Engineer: The target is an ATP cone domain-containing protein from an unclassified Clostridium.

Target sequence: MEVVNKNNKVVPFDEEKVRHSILSAAMDADFSLTTGDLDALVTDVKNVLDVTTDDCRAAEREELIKSVCKVLSLNGFSKVKHAYKHRHH

Starting binder: QSVLEFIRRFLEEQGLKAEVRIYERRDDAGNVRNTFLGARRLPDGRKDVALATFRLSLSALERAERAARRLVEALQ

Backbone model:
Amino acid sequence: MEVVNKNNKVVPFDEEKVRHSILSAAMDADFSLTTGDLDALVTDVKNVLDVTTDDCRAAEREELIKSVCKVLSLNGFSKVKHAYKHRHH
Amino acid sequence: QSVLEFIRRFLEEQGLKAEVRIYERRDDAGNVRNTFLGARRLPDGRKDVALATFRLSLSALERAERAARRLVEALQ
Repeated sequence: MEVVNKNNKVVPFDEEKVRHSILSAAMDADFSLTTGDLDALVTDVKNVLDVTTDDCRAAEREELIKSVCKVLSLNGFSKVKHAYKHRHH
Repeated sequence: QSVLEFIRRFLEEQGLKAEVRIYERRDDAGNVRNTFLGARRLPDGRKDVALATFRLSLSALERAERAARRLVEALQ
């Protein structure tokens, strides 16, 4: 699976980059996420993006951001979601 | 009849034409949970997506019923 980065280049989906961005948002929100929380969140983001793109195109940056926000909200991490949105407007 | 067919049929009865997937995820204790993903295509071609996650200690039927209800609520 591929995504479009902020420079409009198509790159492979980078799980570690997504994990880091969520962790950074959690630190901004003064909220502790465990490694298991992060693994589950990244797994959900991958599955949401796979469905969103029908596994046949690169995900847009907006789609990635919205997917992370949806996943955070659904898993009860709304404080982290708000920080994430602020970091990635 | 599978869990997926039950959920798809339930969604169709509510007037929702949605794609449904099931996958596993782990918690911190290593316990496995089922996550149900529902996706509805919007008029502009994008997809609205919803998730529902349940412990495997629930029966398959109970998970399917709860997932179907949660997906209807989220996608309407």

Analyst: Every structure and effect on binding here is a computational call from a modelled interface, not a measurement.

Engineer: Does A to Q at position 74 reduce the binder's predicted affinity?

Analyst: No, it raises it. Binder A74, on the second helix, has no stable contact, while the longer Q just reaches target L74. Binder L51 also loses target V48, so the contacts hardly explain the gain. This mutant becomes the working design.

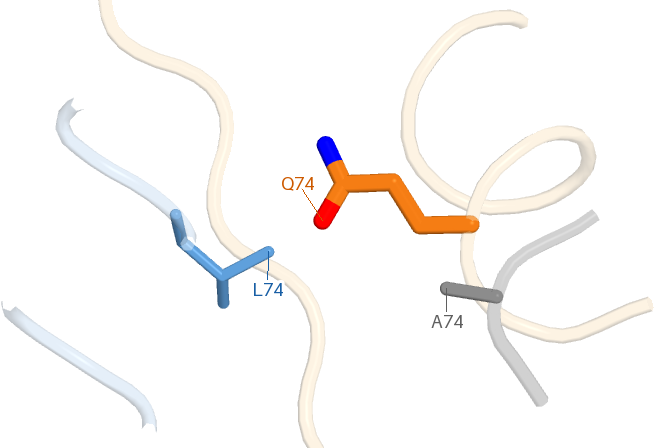
A to Q at position 74 near target L74, with the old side chain gray, the new one orange and target residues blue. These views use one predicted model apiece and draw its polar contacts as dashes; the text goes by what most predictions agree on, which may be fewer bonds.

Engineer: Imagine adding D to G at position 28 and L to V at 37. How would affinity compare?

Analyst: It is predicted to be higher, and both carry forward. The loop's D28 hydrogen-bonds to target T34 and G36 but sits near the like-charged target D37; G merely grazes them. On strand 2, the smaller V keeps target V51 and releases N47 and V48. Binder V49 gains a backbone hydrogen bond to target K70, while binder Y23 loses target T43 and D44. Relieved repulsion may help, but neither mutation is isolated.

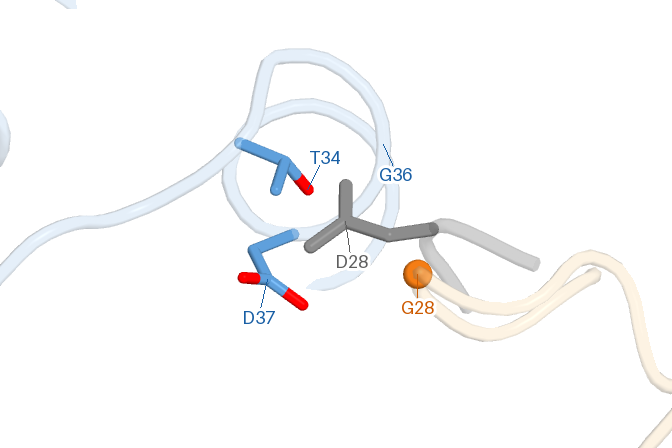
D to G at position 28 near target T34, G36 and D37, with the old binder overlaid on the new pose.

Engineer: Is the mutant with R to N at position 46 and K to Q at 47 a worse binder?

Analyst: Yes, it is predicted to be far worse, with no reliable pose. On strand 3, R46 brushes target E62, while K47 hydrogen-bonds to target V51's backbone, packs against T52 and forms a salt bridge with D54. Removing positive charge beside these acids is a plausible cause. The working design stands.

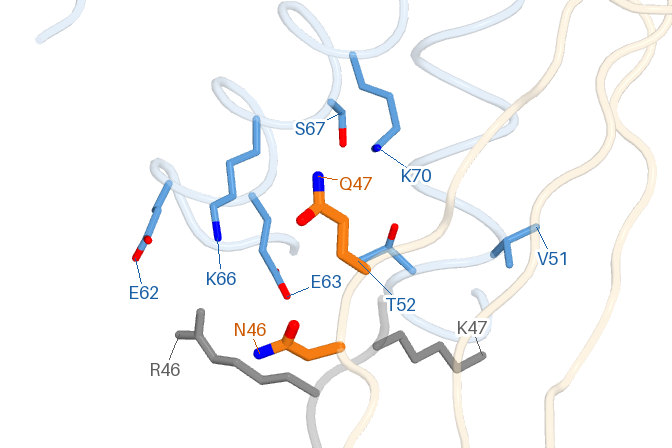
R to N at 46 and K to Q at 47, overlaid on the earlier pose near target V51, T52 and E62.

Engineer: Do E to L at position 19 and K to N at 47 reduce affinity?

Analyst: Yes, sharply, in the prediction. On strand 1, L removes a like charge near target D54. The binder's new N hydrogen-bonds to D54 and the backbone of target V51 and T52, but cannot form a salt bridge. Neutral hydrogen bonds may be a poor substitute, though position 19 could also contribute.

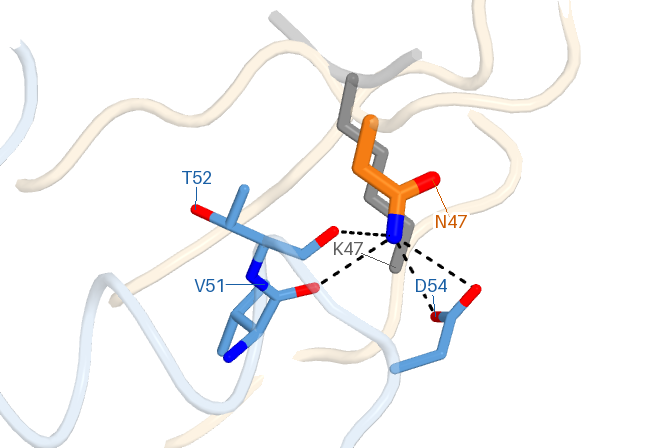
K to N at position 47 with target V51, T52 and D54.

Engineer: Suppose we take Y to F at position 23 and R to V at 33. How does that compare?

Analyst: Predicted affinity is higher, so both join the working design. On strand 1, Y23 rests against target N47; F, lacking the hydroxyl, also packs against target V51, a good partner for a nonpolar ring. Binder R21 gains a salt bridge with target D50. Position 33 makes no lasting contact either way, but could share the credit.

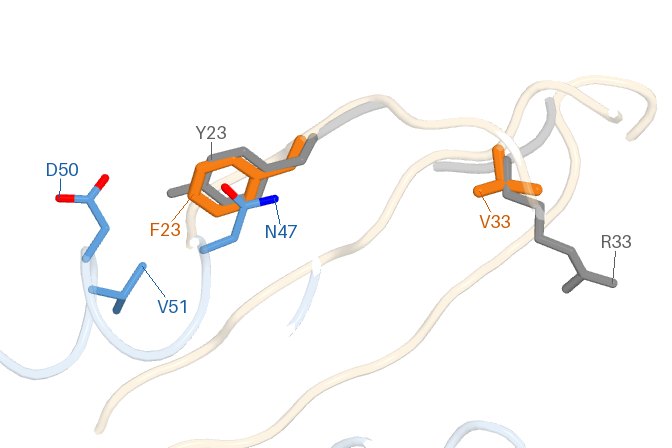
Y to F at 23 and R to V at 33, with target N47, D50 and V51.

Engineer: Is the mutant with L to I at position 51 and Q to F at 74 worse?

Analyst: Yes, it is predicted to bind less well and is dropped. On strand 3, I touches target V71 and L74 just as L does, and F, like Q, lies against target L74. Binder D48 even gains a salt bridge with target K70, so the contacts leave the loss unexplained.

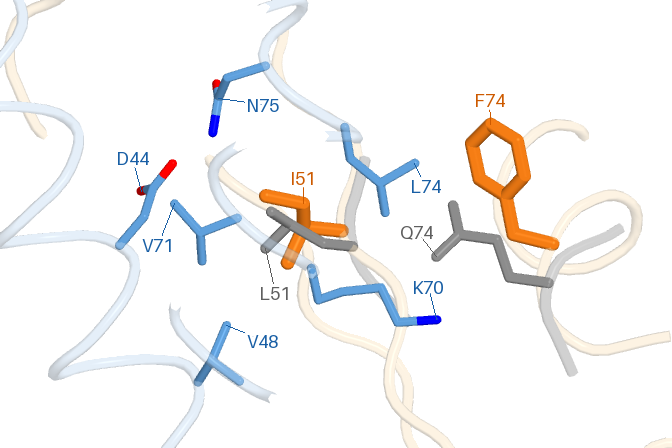
L to I at 51 and Q to F at 74, near target V71 and L74.

Engineer: Do F to W at position 23 and R to K at 25 lower affinity?

Analyst: Yes, the predicted drop is large, and placement becomes uncertain. R25, on strand 1, packs against target A40, T43 and D44, pairs with D44's charge and hydrogen-bonds to N75. K is shorter with fewer hydrogen-bond donors, and W may be too bulky for F23's spot at target N47 and V51. Either could be responsible.

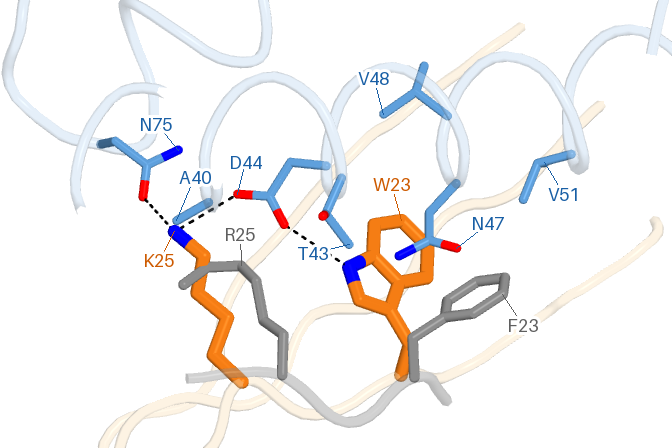
F to W at 23 and R to K at 25, with target D44, N47, V51 and N75.

Engineer: Picture Q to P at position 1, F to A at 6 and T to L at 35. Where does affinity land?

Analyst: Higher, by prediction, and all three enter the working design. Positions 1 and 6 make no persistent target contact. On strand 2, L trades T35's hydrogen bond to target D44 for packing against it. Binder L51 gains target V48 and K70, and binder T53 gains target L74, although binder Q74 loses it. The sheet may sit more snugly, but no single mutation can be credited.

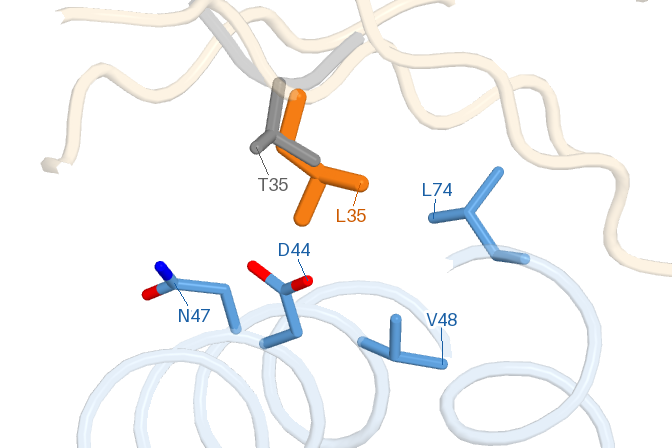
T to L at position 35 with target D44, N47, V48 and L74.

Engineer: Is the mutant with R to K at position 41 and A to S at 52 worse?

Analyst: Yes, far worse in the model, so it is set aside. R41, on strand 2, has a salt bridge with target D54 that K fails to keep, perhaps for lack of reach. Position 52 skims target L74 as either A or S. The lost bridge is the likelier cause.

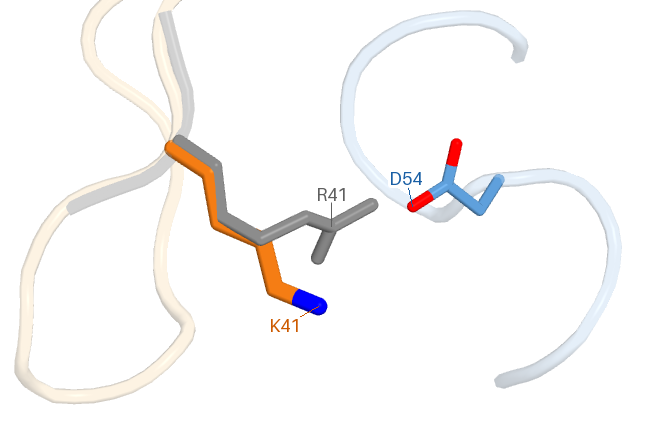
R to K at position 41 with target D54.

Engineer: Do F to G at position 23, R to K at 46 and K to A at 47 reduce affinity?

Analyst: Yes, greatly, according to a prediction that finds no trustworthy pose. G removes the ring that covers target N47 and V51, and A cannot pair with target D54. R46, which now forms a salt bridge with target E62, is shortened. Any of these could matter.

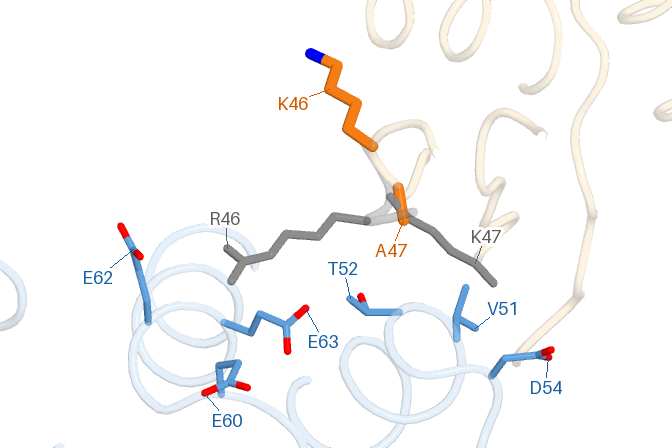
R to K at 46 and K to A at 47, with target V51, T52, D54 and E62.

Engineer: Imagine E to D at position 19, R to M at 21 and R to K at 25. How would that fare?

Analyst: Predicted affinity is much lower. On strand 1, the shorter D no longer approaches target D54, and M preserves R21's packing on target V51. K25 still pairs with target D44 but loses A40, T43 and N75, making it the leading suspect.

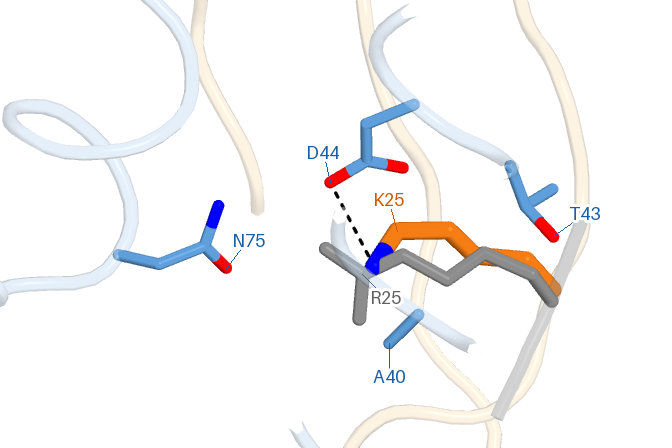
R to K at position 25 with target A40, T43, D44 and N75.

Engineer: Is the mutant with F to N at position 23, R to V at 25 and V to D at 37 worse?

Analyst: Yes, it is predicted to be much worse and has no dependable pose. Binder F23 and V37 both cover target V51, where polar replacements, especially a charged D, would probably fit badly. V at 25 also cannot form R's salt bridge with target D44.

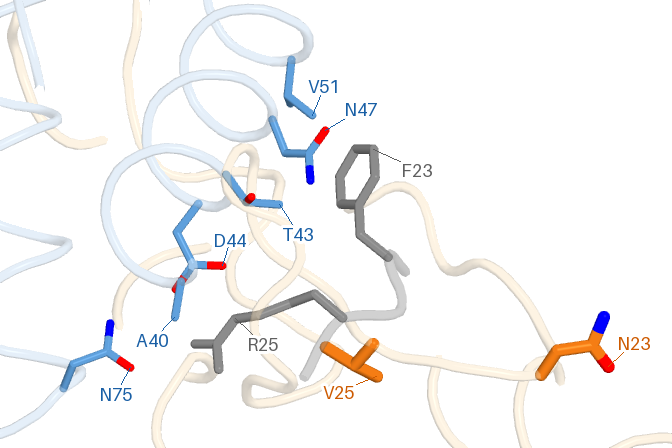
F to N at 23 and R to V at 25, overlaid on the earlier pose near target D44, N47 and V51.

Engineer: Do L to T at position 35, V to A at 49 and T to R at 53 weaken binding?

Analyst: Yes, the model predicts a steep loss and cannot settle on a pose. T undoes the change to L against target D44. On strand 3, V49 bonds to target K70 through the backbone, which A could in principle retain, while a bulky, charged R may suit target L74 less than T53 does. Their effects cannot be separated.

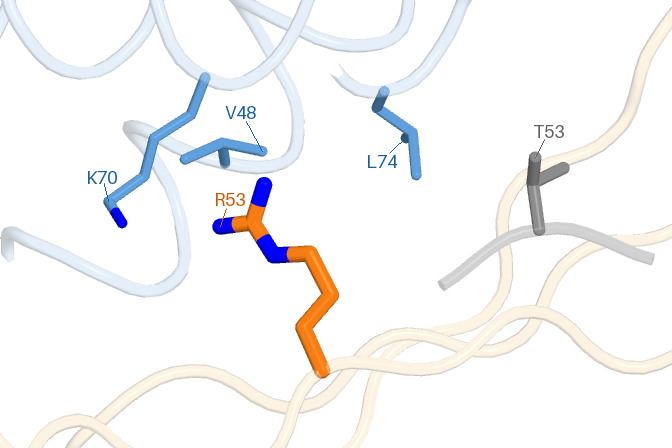
T to R at position 53, overlaid on the earlier pose near target V48, K70 and L74.

Engineer: Consider R to M at position 25 and K to F at 47. How does affinity compare?

Analyst: It is expected to be far lower, with no convincing placement. Both swap a positive side chain for a nonpolar one, presumably giving up the salt bridges to target D44 and D54.

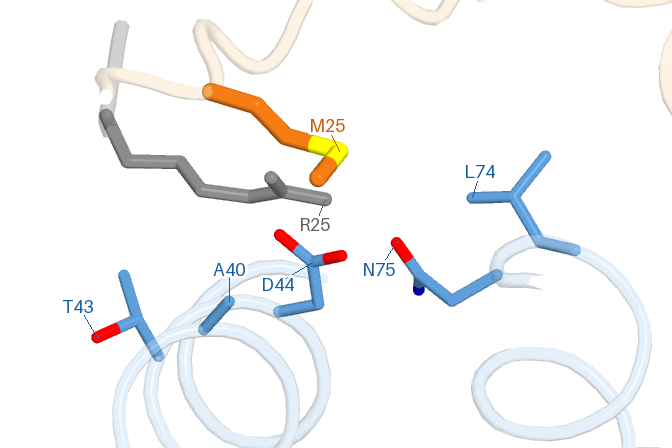
R to M at position 25, overlaid on the earlier pose near target A40, D44 and N75.

Engineer: Is the mutant with K to N at position 47 and V to I at 49 worse?

Analyst: Yes, predicted binding is far weaker, and the binder shifts. This time N holds no stable contact. I keeps the backbone bond to target K70 and adds packing on K70 and T52. Binder R21 picks up target D54, but binder R25 slips off target A40 and T43. Losing K47's anchor or adding bulk at 49 could drive the movement.

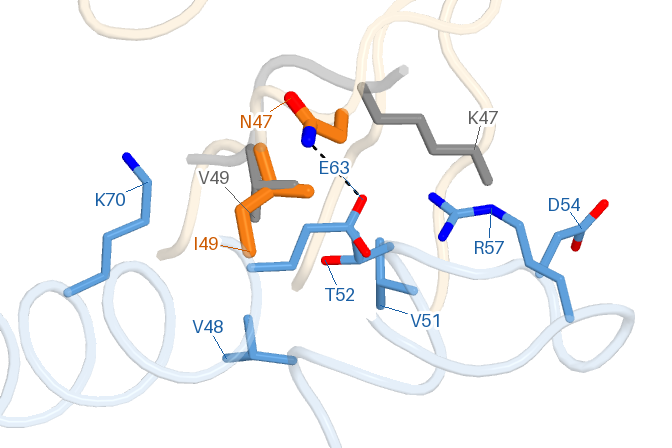
K to N at 47 and V to I at 49, with target V51, T52, D54 and K70.

Engineer: Does R to N at position 46 alone reduce affinity?

Analyst: Yes, the predicted loss is large, and no pose is well supported. R46 forms a salt bridge with target E62, which the short, neutral N cannot do. With nothing else changed, this suggests that the charge pair helps hold the binder in place.

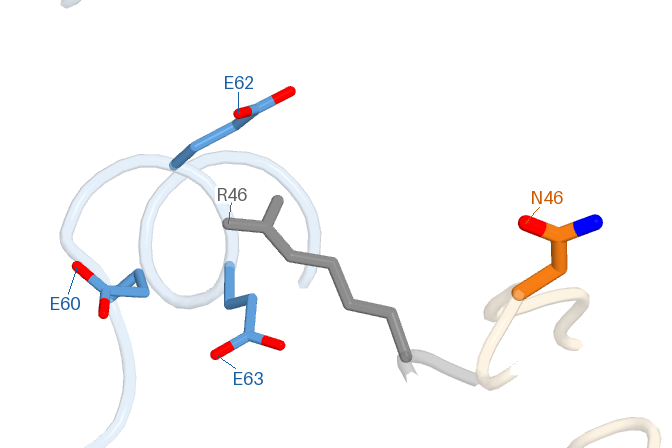
R to N at position 46, overlaid on the earlier pose near target E60, E62 and E63.

Engineer: Imagine F to T at position 23 and D to E at 27. What happens to affinity?

Analyst: It falls heavily in the prediction, leaving the pose unresolved. T is probably too small to cover target N47 and V51 as F does. D27, also on strand 1, only grazes target A40, so position 23 is the likelier culprit.

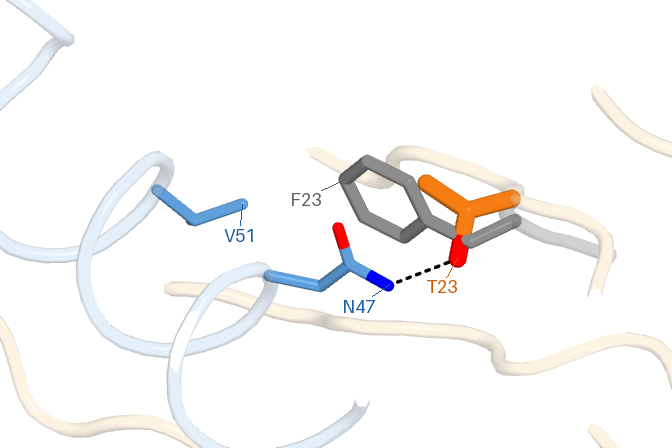
F to T at position 23 with target N47 and V51.

Engineer: Is the mutant with only R to K at position 25 worse?

Analyst: Yes, it is predicted to be far worse. K keeps the salt bridge with target D44 and packs against it, yet loses the packing on A40 and T43 and the hydrogen bond to N75. Charge alone seems insufficient without R's length and broad guanidinium group. This change could also account for the earlier losses that include it.

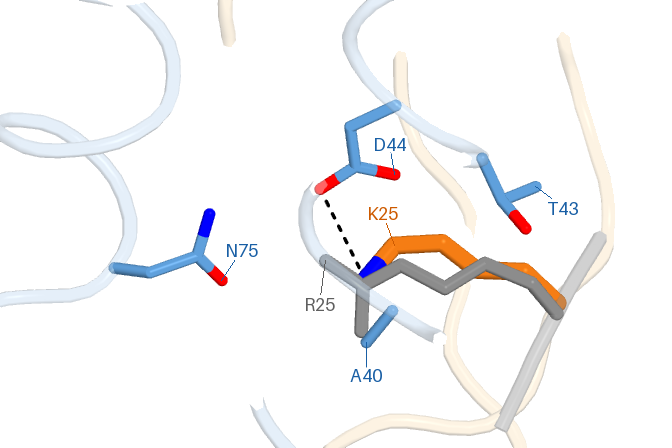
R to K at position 25 with target A40, T43, D44 and N75.

Engineer: Which design comes out best?

Analyst: The working design with P1, A6, F23, G28, V33, L35, V37 and Q74. It is predicted to bind far better than the start, with a confidently modelled interface.

Final binder: PSVLEAIRRFLEEQGLKAEVRIFERRDGAGNVVNLFVGARRLPDGRKDVALATFRLSLSALERAERAARRLVEQLQ

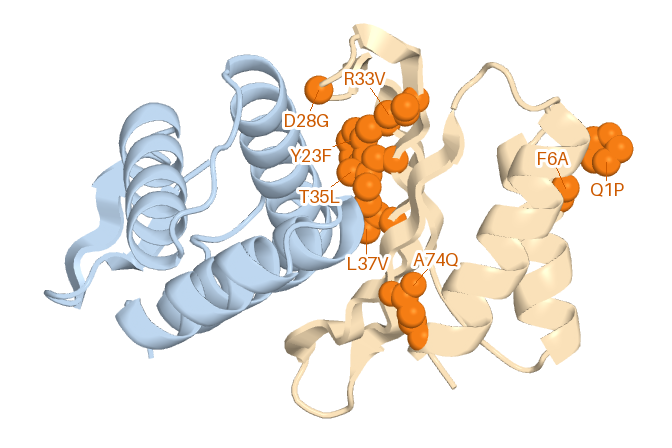
The final complex, with the target pale blue, the binder pale orange and side chains that differ from the start as orange spheres.

Engineer: What does this target want from a binder?

Analyst: The predictions favor a sheet that lays nonpolar side chains on the target's helices and meets its acids with long, positive ones. The clearest evidence is for binder R25 at target D44 and N75, and binder R46 at target E62. Binder R41 and K47 at target D54 also appear important, though they only change alongside other positions.

For packing, the favored arrangement has binder F23 and V37 on target V51, L35 against target D44, and L51 and T53 on target L74, with V49 bonding through the backbone to target K70. The predictions argue against neutralizing those positive residues or assuming K can replace R. More tentatively, they disfavor small, polar or oversized replacements for F23, and an acid at position 28 beside target D37.